Q: What is the target, and where does the binder sit?

A: It is a nuclear receptor domain-containing protein from Ditylenchus dipsaci, possibly just one domain of it. An 86-residue minibinder lays two helices across a site made of helices and loops. All structures and binding outcomes here are computed predictions, not measurements.

Q: Here is the target sequence: MHNLNSFKNVEEKPKYCLVCLQPTHCMHYNIPSCYGCKSSFRRIILSGRRFTCYSENLASFKHVLRCRACRFDRSILMGMNPLFLKLPEGTDIDAICAEIANRRHYLSKKYKDAKQIWMQVMGAETSAASS

And the starting binder, our first baseline: QKHDRQYHYIIEQMGFYAEFLKELEGSGDEEYVDRFLAYARRSIERQYNYVESQSSDDSDEKKYLKDKFRKFLRYLDDFERRRRRQ

A model of the two together, with the target as the first chain:
């Protein structure tokens, strides 16, 4: 039951999901992340469907938990790597990787607060370690 | 062919991390710079090692990825060294 990243067993133990900030001890798709965010990312990728959020509140972790579109975008921005997906035969992984890379580039330019989101995640880990 | 886009994904992520590190340094958020630098290094190492394990060929595309990976690690080392002098 090992993910595709078993060759890089890193002993670092994450404390918070980078996508939704819920507690986790797991890495999924190469970032600290919870099962819920792993599942959400995989389902959207495999479905071929894309969702739109008109409020576009990526900085709110509570909103991210309730919005498939923003959760997917946060997963992309935080670096979930589709290379680690187990994909059905015939799936165009190259197209998926290109889409994700293009979307990340777009999000990083559209959301000038990407730095703020990363600082929130890093700050949360610092606070937990201090307590 | 399939691997070209996978390699490009990792290379694009290197660029994203490098750009973001510059923003963190320039904004005065020093306490997070070292932590993000360590994260970025580990993230790219994991992804590179995964791709390396998927193929044993020596395609031009794979050699290009390896070259970019080595340059990215050197960039991070230089970034870290510069900060320690400050």
């Amino acid at each position: 039951m090992h993910n595709l990243n078993s060759f890089k067993n890193v002993e670092e133990k994450p404390k918070y999901c980078l996508v939704c900030l819920q507690p986790t001890h797991c890495m999924h798709y190469n970032i600290p992340s919870c099962y819920g965010c792993k599942s959400s990312f995989r389902r959207i990728i495999l479905s071929g469907r894309r969702f739109t959020c008109y409020s576009e509140n990526l900085a709110s972790f509570k909103h991210v938990l309730r919005c498939r579109a923003c959760r997917f975008d946060r997963s992309i921005l935080m670096g979930m790597n589709p290379l680690f997906l187990k994909l059905p035969e015939g799936t165009d992984i190259d197209a998926i990787c290109a889409e994700i890379a293009n979307r990340r580039h777009y999000l990083s330019k559209k959301y000038k607060d990407a730095k703020q989101i990363w600082m929130q995640v890093m700050g949360a880990e610092t606070s937990a370690a201090s307590s | 062919q399939k691997h070209d886009r996978q390699y490009h994904y990792i290379i694009e992520q290197m660029g994203f991390y490098a750009e973001f590190l510059k923003e963190l340094e320039g904004s005065g958020d020093e306490e997070y710079v070292d932590r993000f630098l360590a994260y970025a290094r580990r993230s790219i190492e994991r992804q590179y090692n995964y791709v390396e394990s998927q193929s044993s060929d020596d395609s031009d595309e794979k050699k290009y990825l390896k070259d970019k990976f080595r340059k990215f690690l050197r960039y991070l080392d230089d970034f870290e060294r510069r900060r320690r002098r400050q």

The first round changes D to P at position 4, R to G at position 5 and F to L at position 36. Binder D4 has no steady contact, R5 rests on target D94 and A98, and F36 on target W118. What does this do to predicted affinity?

A: Raises it greatly, so all three carry forward. The pose shifts: binder G5 and Q6 make backbone hydrogen bonds to target D94, and binder E12 bonds to target H105. Binder P4 only grazes D94, and L36 has no steady contact. Repositioning may help, but no single change can take the credit.

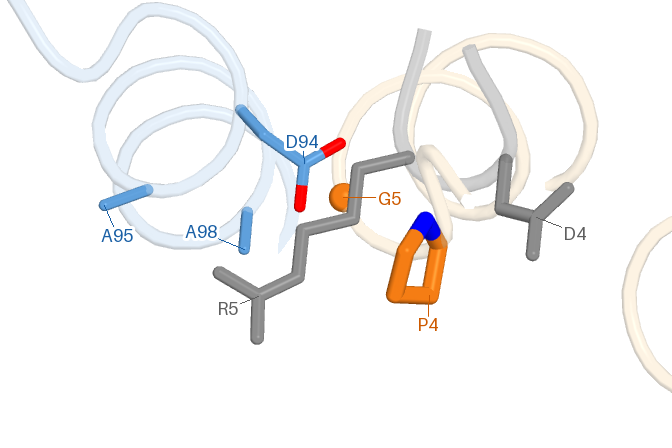
D to P at position 4 and R to G at position 5, near target D94 and A98, with old side chains gray, new ones orange and target residues blue. Each close-up shows one of several predicted models, with close polar atoms joined by dashes; the description keeps to bonds found in a majority of the models.

Q: Next come Y to H at position 9, F to Y at position 20 and E to Q at position 31. Binder Y9 hydrogen-bonds to the target's M80 backbone and lies against N81, P82, I100 and A101. Binder F20 meets target K115, W118 and M119, while E31 has no steady partner. Is this a predicted upgrade?

A: No, a large downgrade. Binder H9 bonds to target N81 instead, Y20 bonds to the target's K115 backbone but leaves M119, and Q31 stays free. Added polarity may suit these largely nonpolar patches poorly, though the changes cannot be separated.

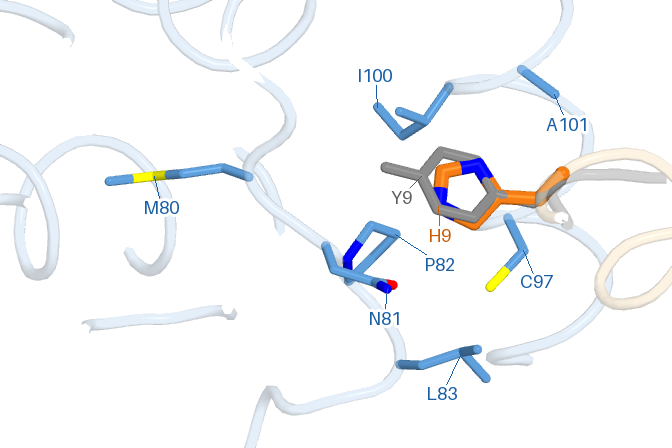
Y to H at position 9, with target M80, N81, P82 and I100.

Q: Judge E to K at position 12, where the glutamate hydrogen-bonds to target H105. Does predicted binding drop?

A: Yes, sharply. Binder K12 loses that bond and settles against target A101. Its positive charge is probably unwelcome near target R104.

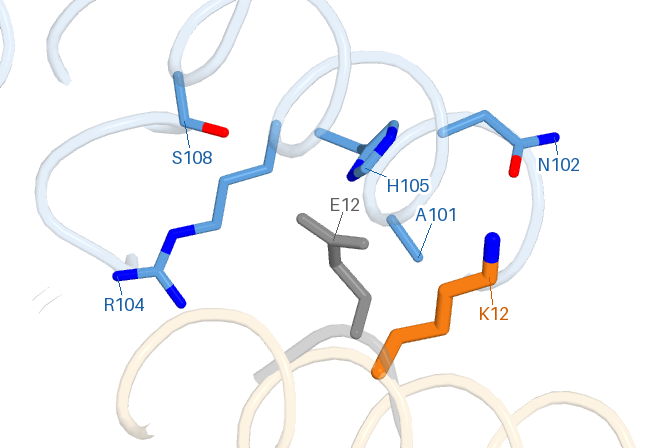
E to K at position 12, with target A101, R104 and H105.

Q: Take Y to F at position 9 alone, removing the hydroxyl from the residue bonded to the target's M80 backbone. True or false: it is predicted to bind less tightly.

A: False; it is predicted to bind more tightly and becomes the baseline. Binder F9 keeps the tyrosine's packing and also lies against target G79, M80 and R104. Binder E12 trades its bond to target H105 for a salt bridge with R104. A plain ring may settle better here, with no hydroxyl to strip of water.

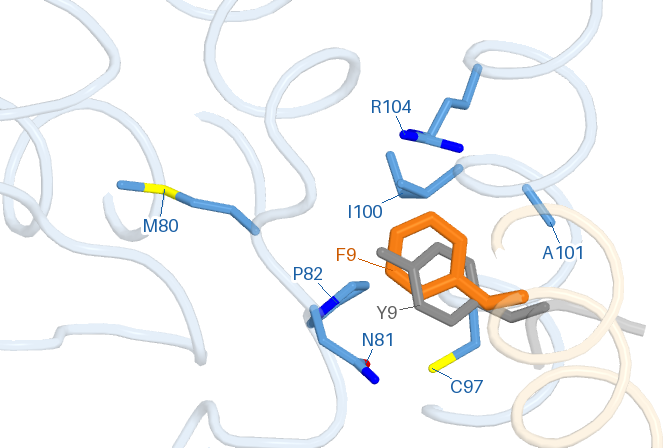
Y to F at position 9, with target M80, P82, I100 and R104.

Q: On the second helix, binder R46 hydrogen-bonds to target N30. Does R to A at position 46 weaken or strengthen modelled binding?

A: Weakens it greatly. Alanine only brushes target N30 and F84, and the lost hydrogen bond is a likely cause.

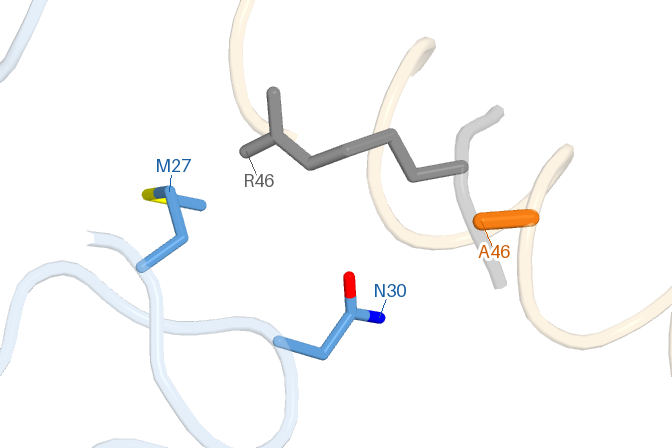
R to A at position 46, with target M27 and N30.

Q: Binder Q47 lies against target N30 and F84 and hydrogen-bonds to N81. Tell me what Q to R at position 47 does to predicted affinity.

A: Lowers it greatly. No reliable pose emerges, so the new contacts are unknown. Arginine may be too long for this spot, but that is a guess.

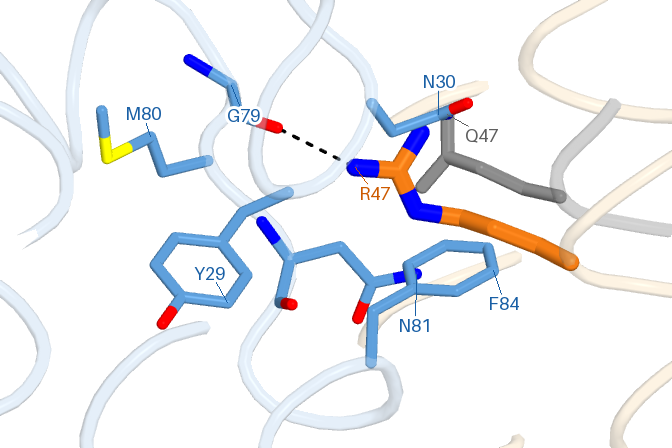
Q to R at position 47, with target N30, N81 and F84.

Q: Is R to K at position 46, the residue bonded to target N30, a predicted upgrade?

A: No, a large downgrade. Lysine rests on target F84 and misses the N30 bond, as alanine does. Positive charge alone seems insufficient; arginine's reach and hydrogen-bonding head probably matter.

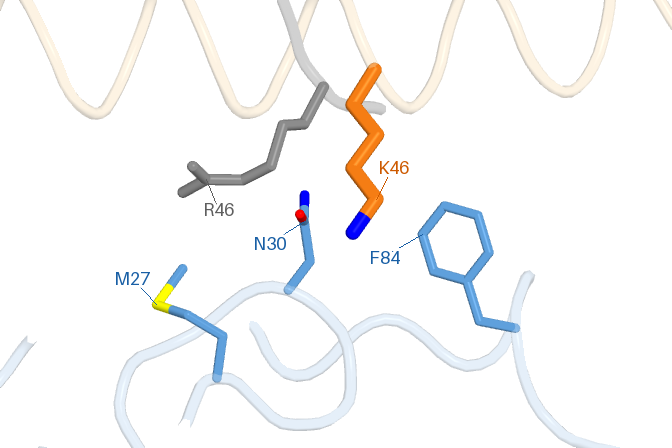
R to K at position 46, with target M27, N30 and F84.

Q: Binder S43 hydrogen-bonds to target N30, through both side chain and backbone. Judge S to T at position 43: does predicted binding drop?

A: Yes, it drops. Threonine keeps the backbone bond but otherwise just leans on N30. Its extra methyl group may turn the hydroxyl out of line.

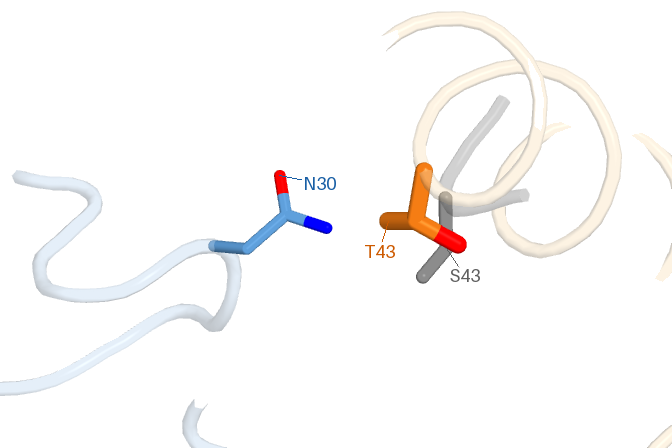
S to T at position 43, with target N30.

Q: Consider Q to L at position 47, replacing the amide bonded to target N81. True or false: it is predicted to bind less tightly.

A: True, far less tightly in the prediction. Leucine still touches target N30 and F84 but cannot make the N81 bond. Together with the arginine result, this suggests that both glutamine's size and its amide count.

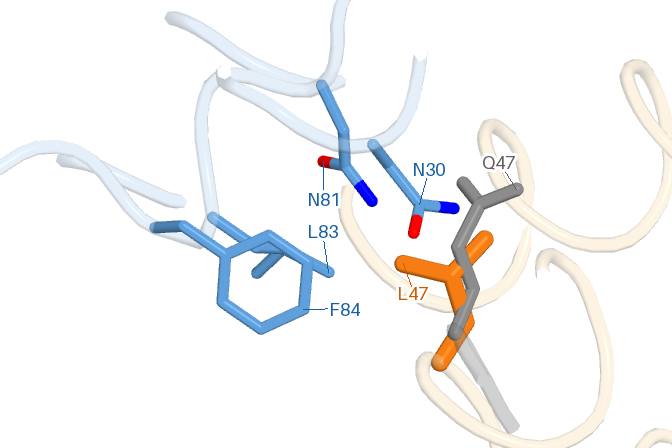
Q to L at position 47, with target N30, N81 and F84.

Q: Binder L24, on the first helix, has no steady target contact in the baseline. Does L to Y at position 24 weaken or strengthen modelled binding?

A: Weakens it greatly. Tyrosine reaches target M119, but binder F9 loses touch with target G79, M80 and R104. The bulkier ring may nudge the helix, though the contacts do not settle the cause.

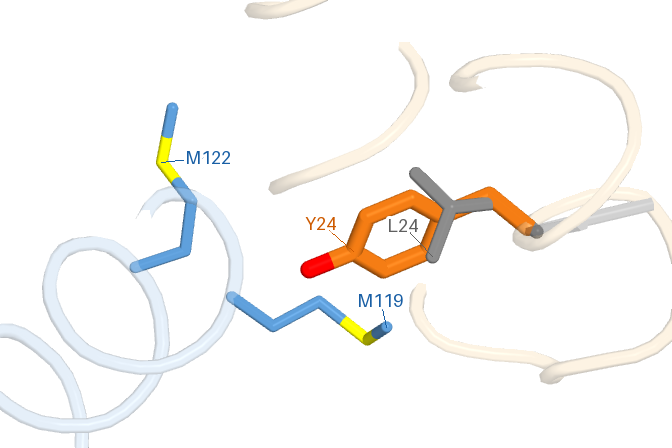
L to Y at position 24, near target M119 and M122, with the old binder overlaid on the new pose.

Q: Binder Y17 rests on target W118. What does Y to I at position 17 do to predicted affinity?

A: Lowers it greatly. Isoleucine makes no steady target contact. It is probably too short to replace a ring lying against the tryptophan.

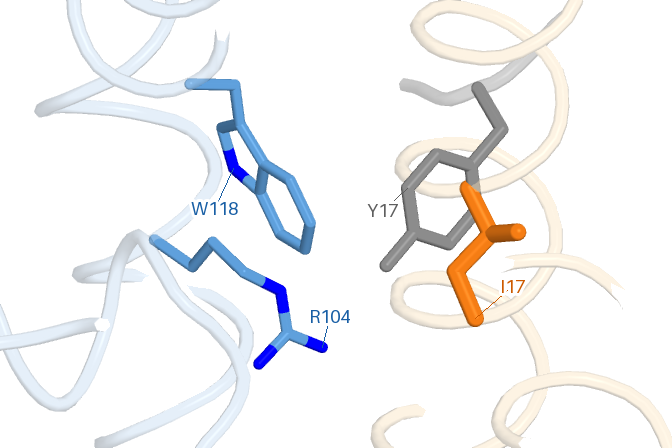
Y to I at position 17, with target R104 and W118.

Q: Binder R35, on the second helix, lies along target M122 and hydrogen-bonds to its backbone. Is R to M at position 35 a predicted upgrade?

A: No, a downgrade. Methionine keeps the packing but loses the bond, which suggests that arginine's polar tip contributes.

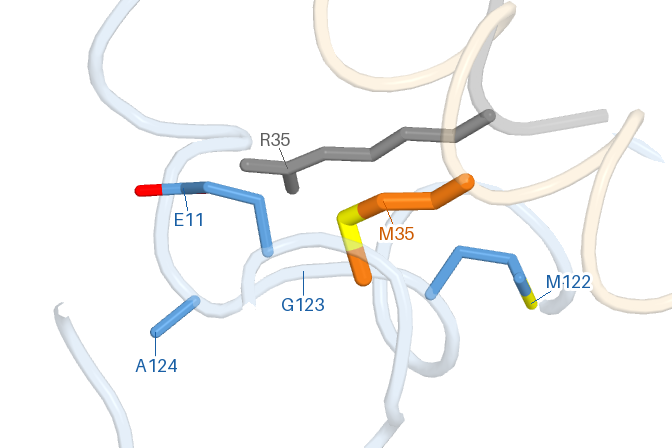
R to M at position 35, with target E11 and M122.

Q: Now judge P to S at position 4, E to Y at position 12 and R to F at position 35. Binder P4 touches target D94, E12 touches target H105 and pairs with R104, and R35 bonds to target M122. Does predicted binding drop?

A: Yes, steeply, and the pose shifts. Binder S4 gains a backbone bond to target D94, but Y12 only rests on target H105, and F35 moves to target K13. The lost salt bridge and M122 bond are plausible causes, though no change is isolated.

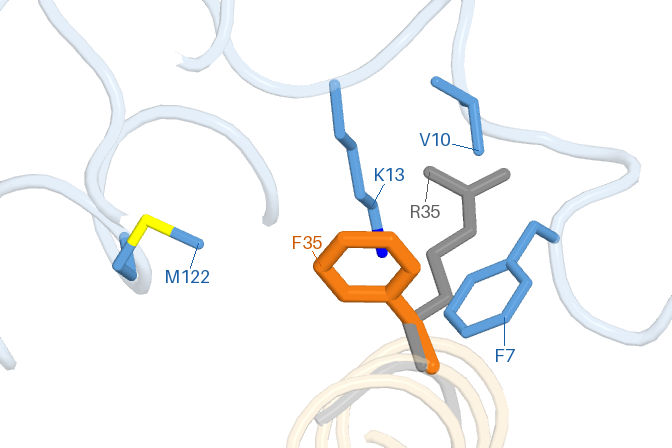
R to F at position 35, near target K13 and M122, with the old binder overlaid on the new pose.

Q: Binder Q6 touches target L83 and C97 and makes a backbone bond to D94. True or false: Q to R at position 6 is predicted to bind less tightly.

A: False; predicted binding is tighter, and this becomes the baseline. Arginine keeps the L83 contact and the backbone bond, and adds a salt bridge with target D94. That charge pairing likely explains the gain.

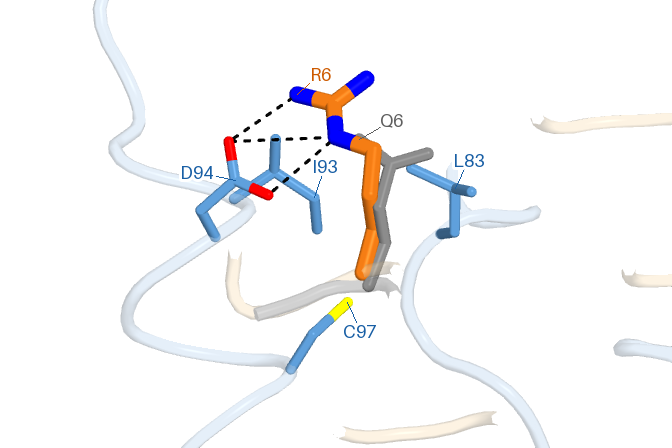
Q to R at position 6, with target L83, D94 and C97.

Q: Binder Q54 only skims target L83. Does Q to E at position 54 weaken or strengthen modelled binding?

A: Neither; it is about steady, and the baseline stays. Glutamate skims L83 too, probably too far out at the edge for its charge to matter.

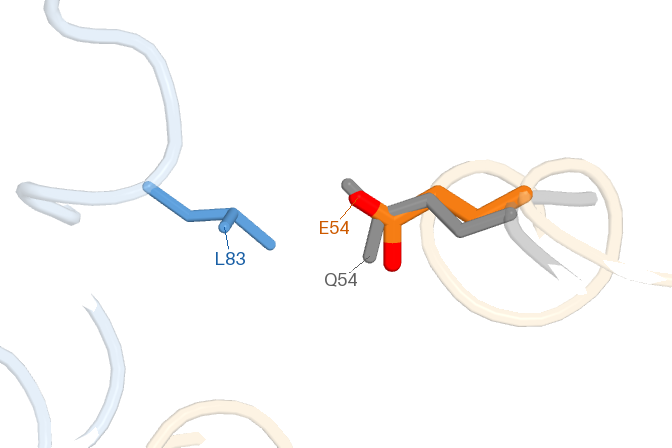
Q to E at position 54, with target L83.

Q: In this baseline, binder F9 sits against target N81, P82, I100 and A101. Tell me what F to I at position 9 does to predicted affinity.

A: Lowers it. Isoleucine keeps those neighbours and adds target C97, but binder G5 and H8 lose their bonds to target D94 and N102, respectively. A branched side chain may seat the helix less well than a flat ring.

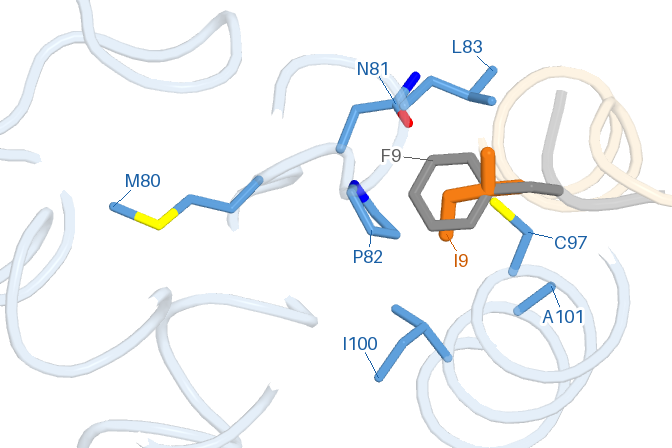
F to I at position 9, with target N81, P82, C97 and I100.

Q: Which design is best overall?

A: The one with P4, G5, R6, F9 and L36. It has a confidently modelled interface and is predicted to bind far better than the start.

Its sequence is: QKHPGRYHFIIEQMGFYAEFLKELEGSGDEEYVDRLLAYARRSIERQYNYVESQSSDDSDEKKYLKDKFRKFLRYLDDFERRRRRQ

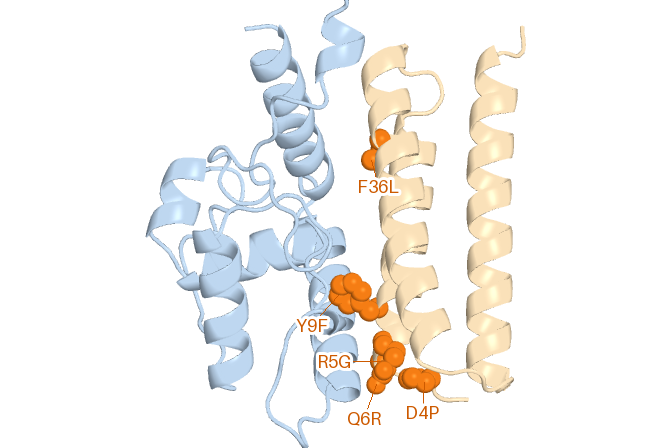
The final complex, with the target pale blue, the binder pale orange and side chains that differ from the start as orange spheres.

Q: What does this target want from a binder?

A: On the binder's first helix, the predictions favor arginine at 6 to pair with target D94, phenylalanine at 9 against target P82 and I100, glutamate at 12 near target R104 and H105, and a ring at 17 on target W118. Binder P4, G5 and L36 are supported only as a group.

On the second helix, they favor precise hydrogen bonding: binder S43 and R46 to target N30, and binder Q47 to target N81. Arginine is also preferred at 35, where it forms salt bridges with target E11 and E125 in the final model.

They disfavor lysine at binder position 12, tyrosine at 24, and swapping hydrogen bonds for plain packing at 35 or 47. Even similar residues, such as threonine at 43 or lysine at 46, are predicted to cost affinity.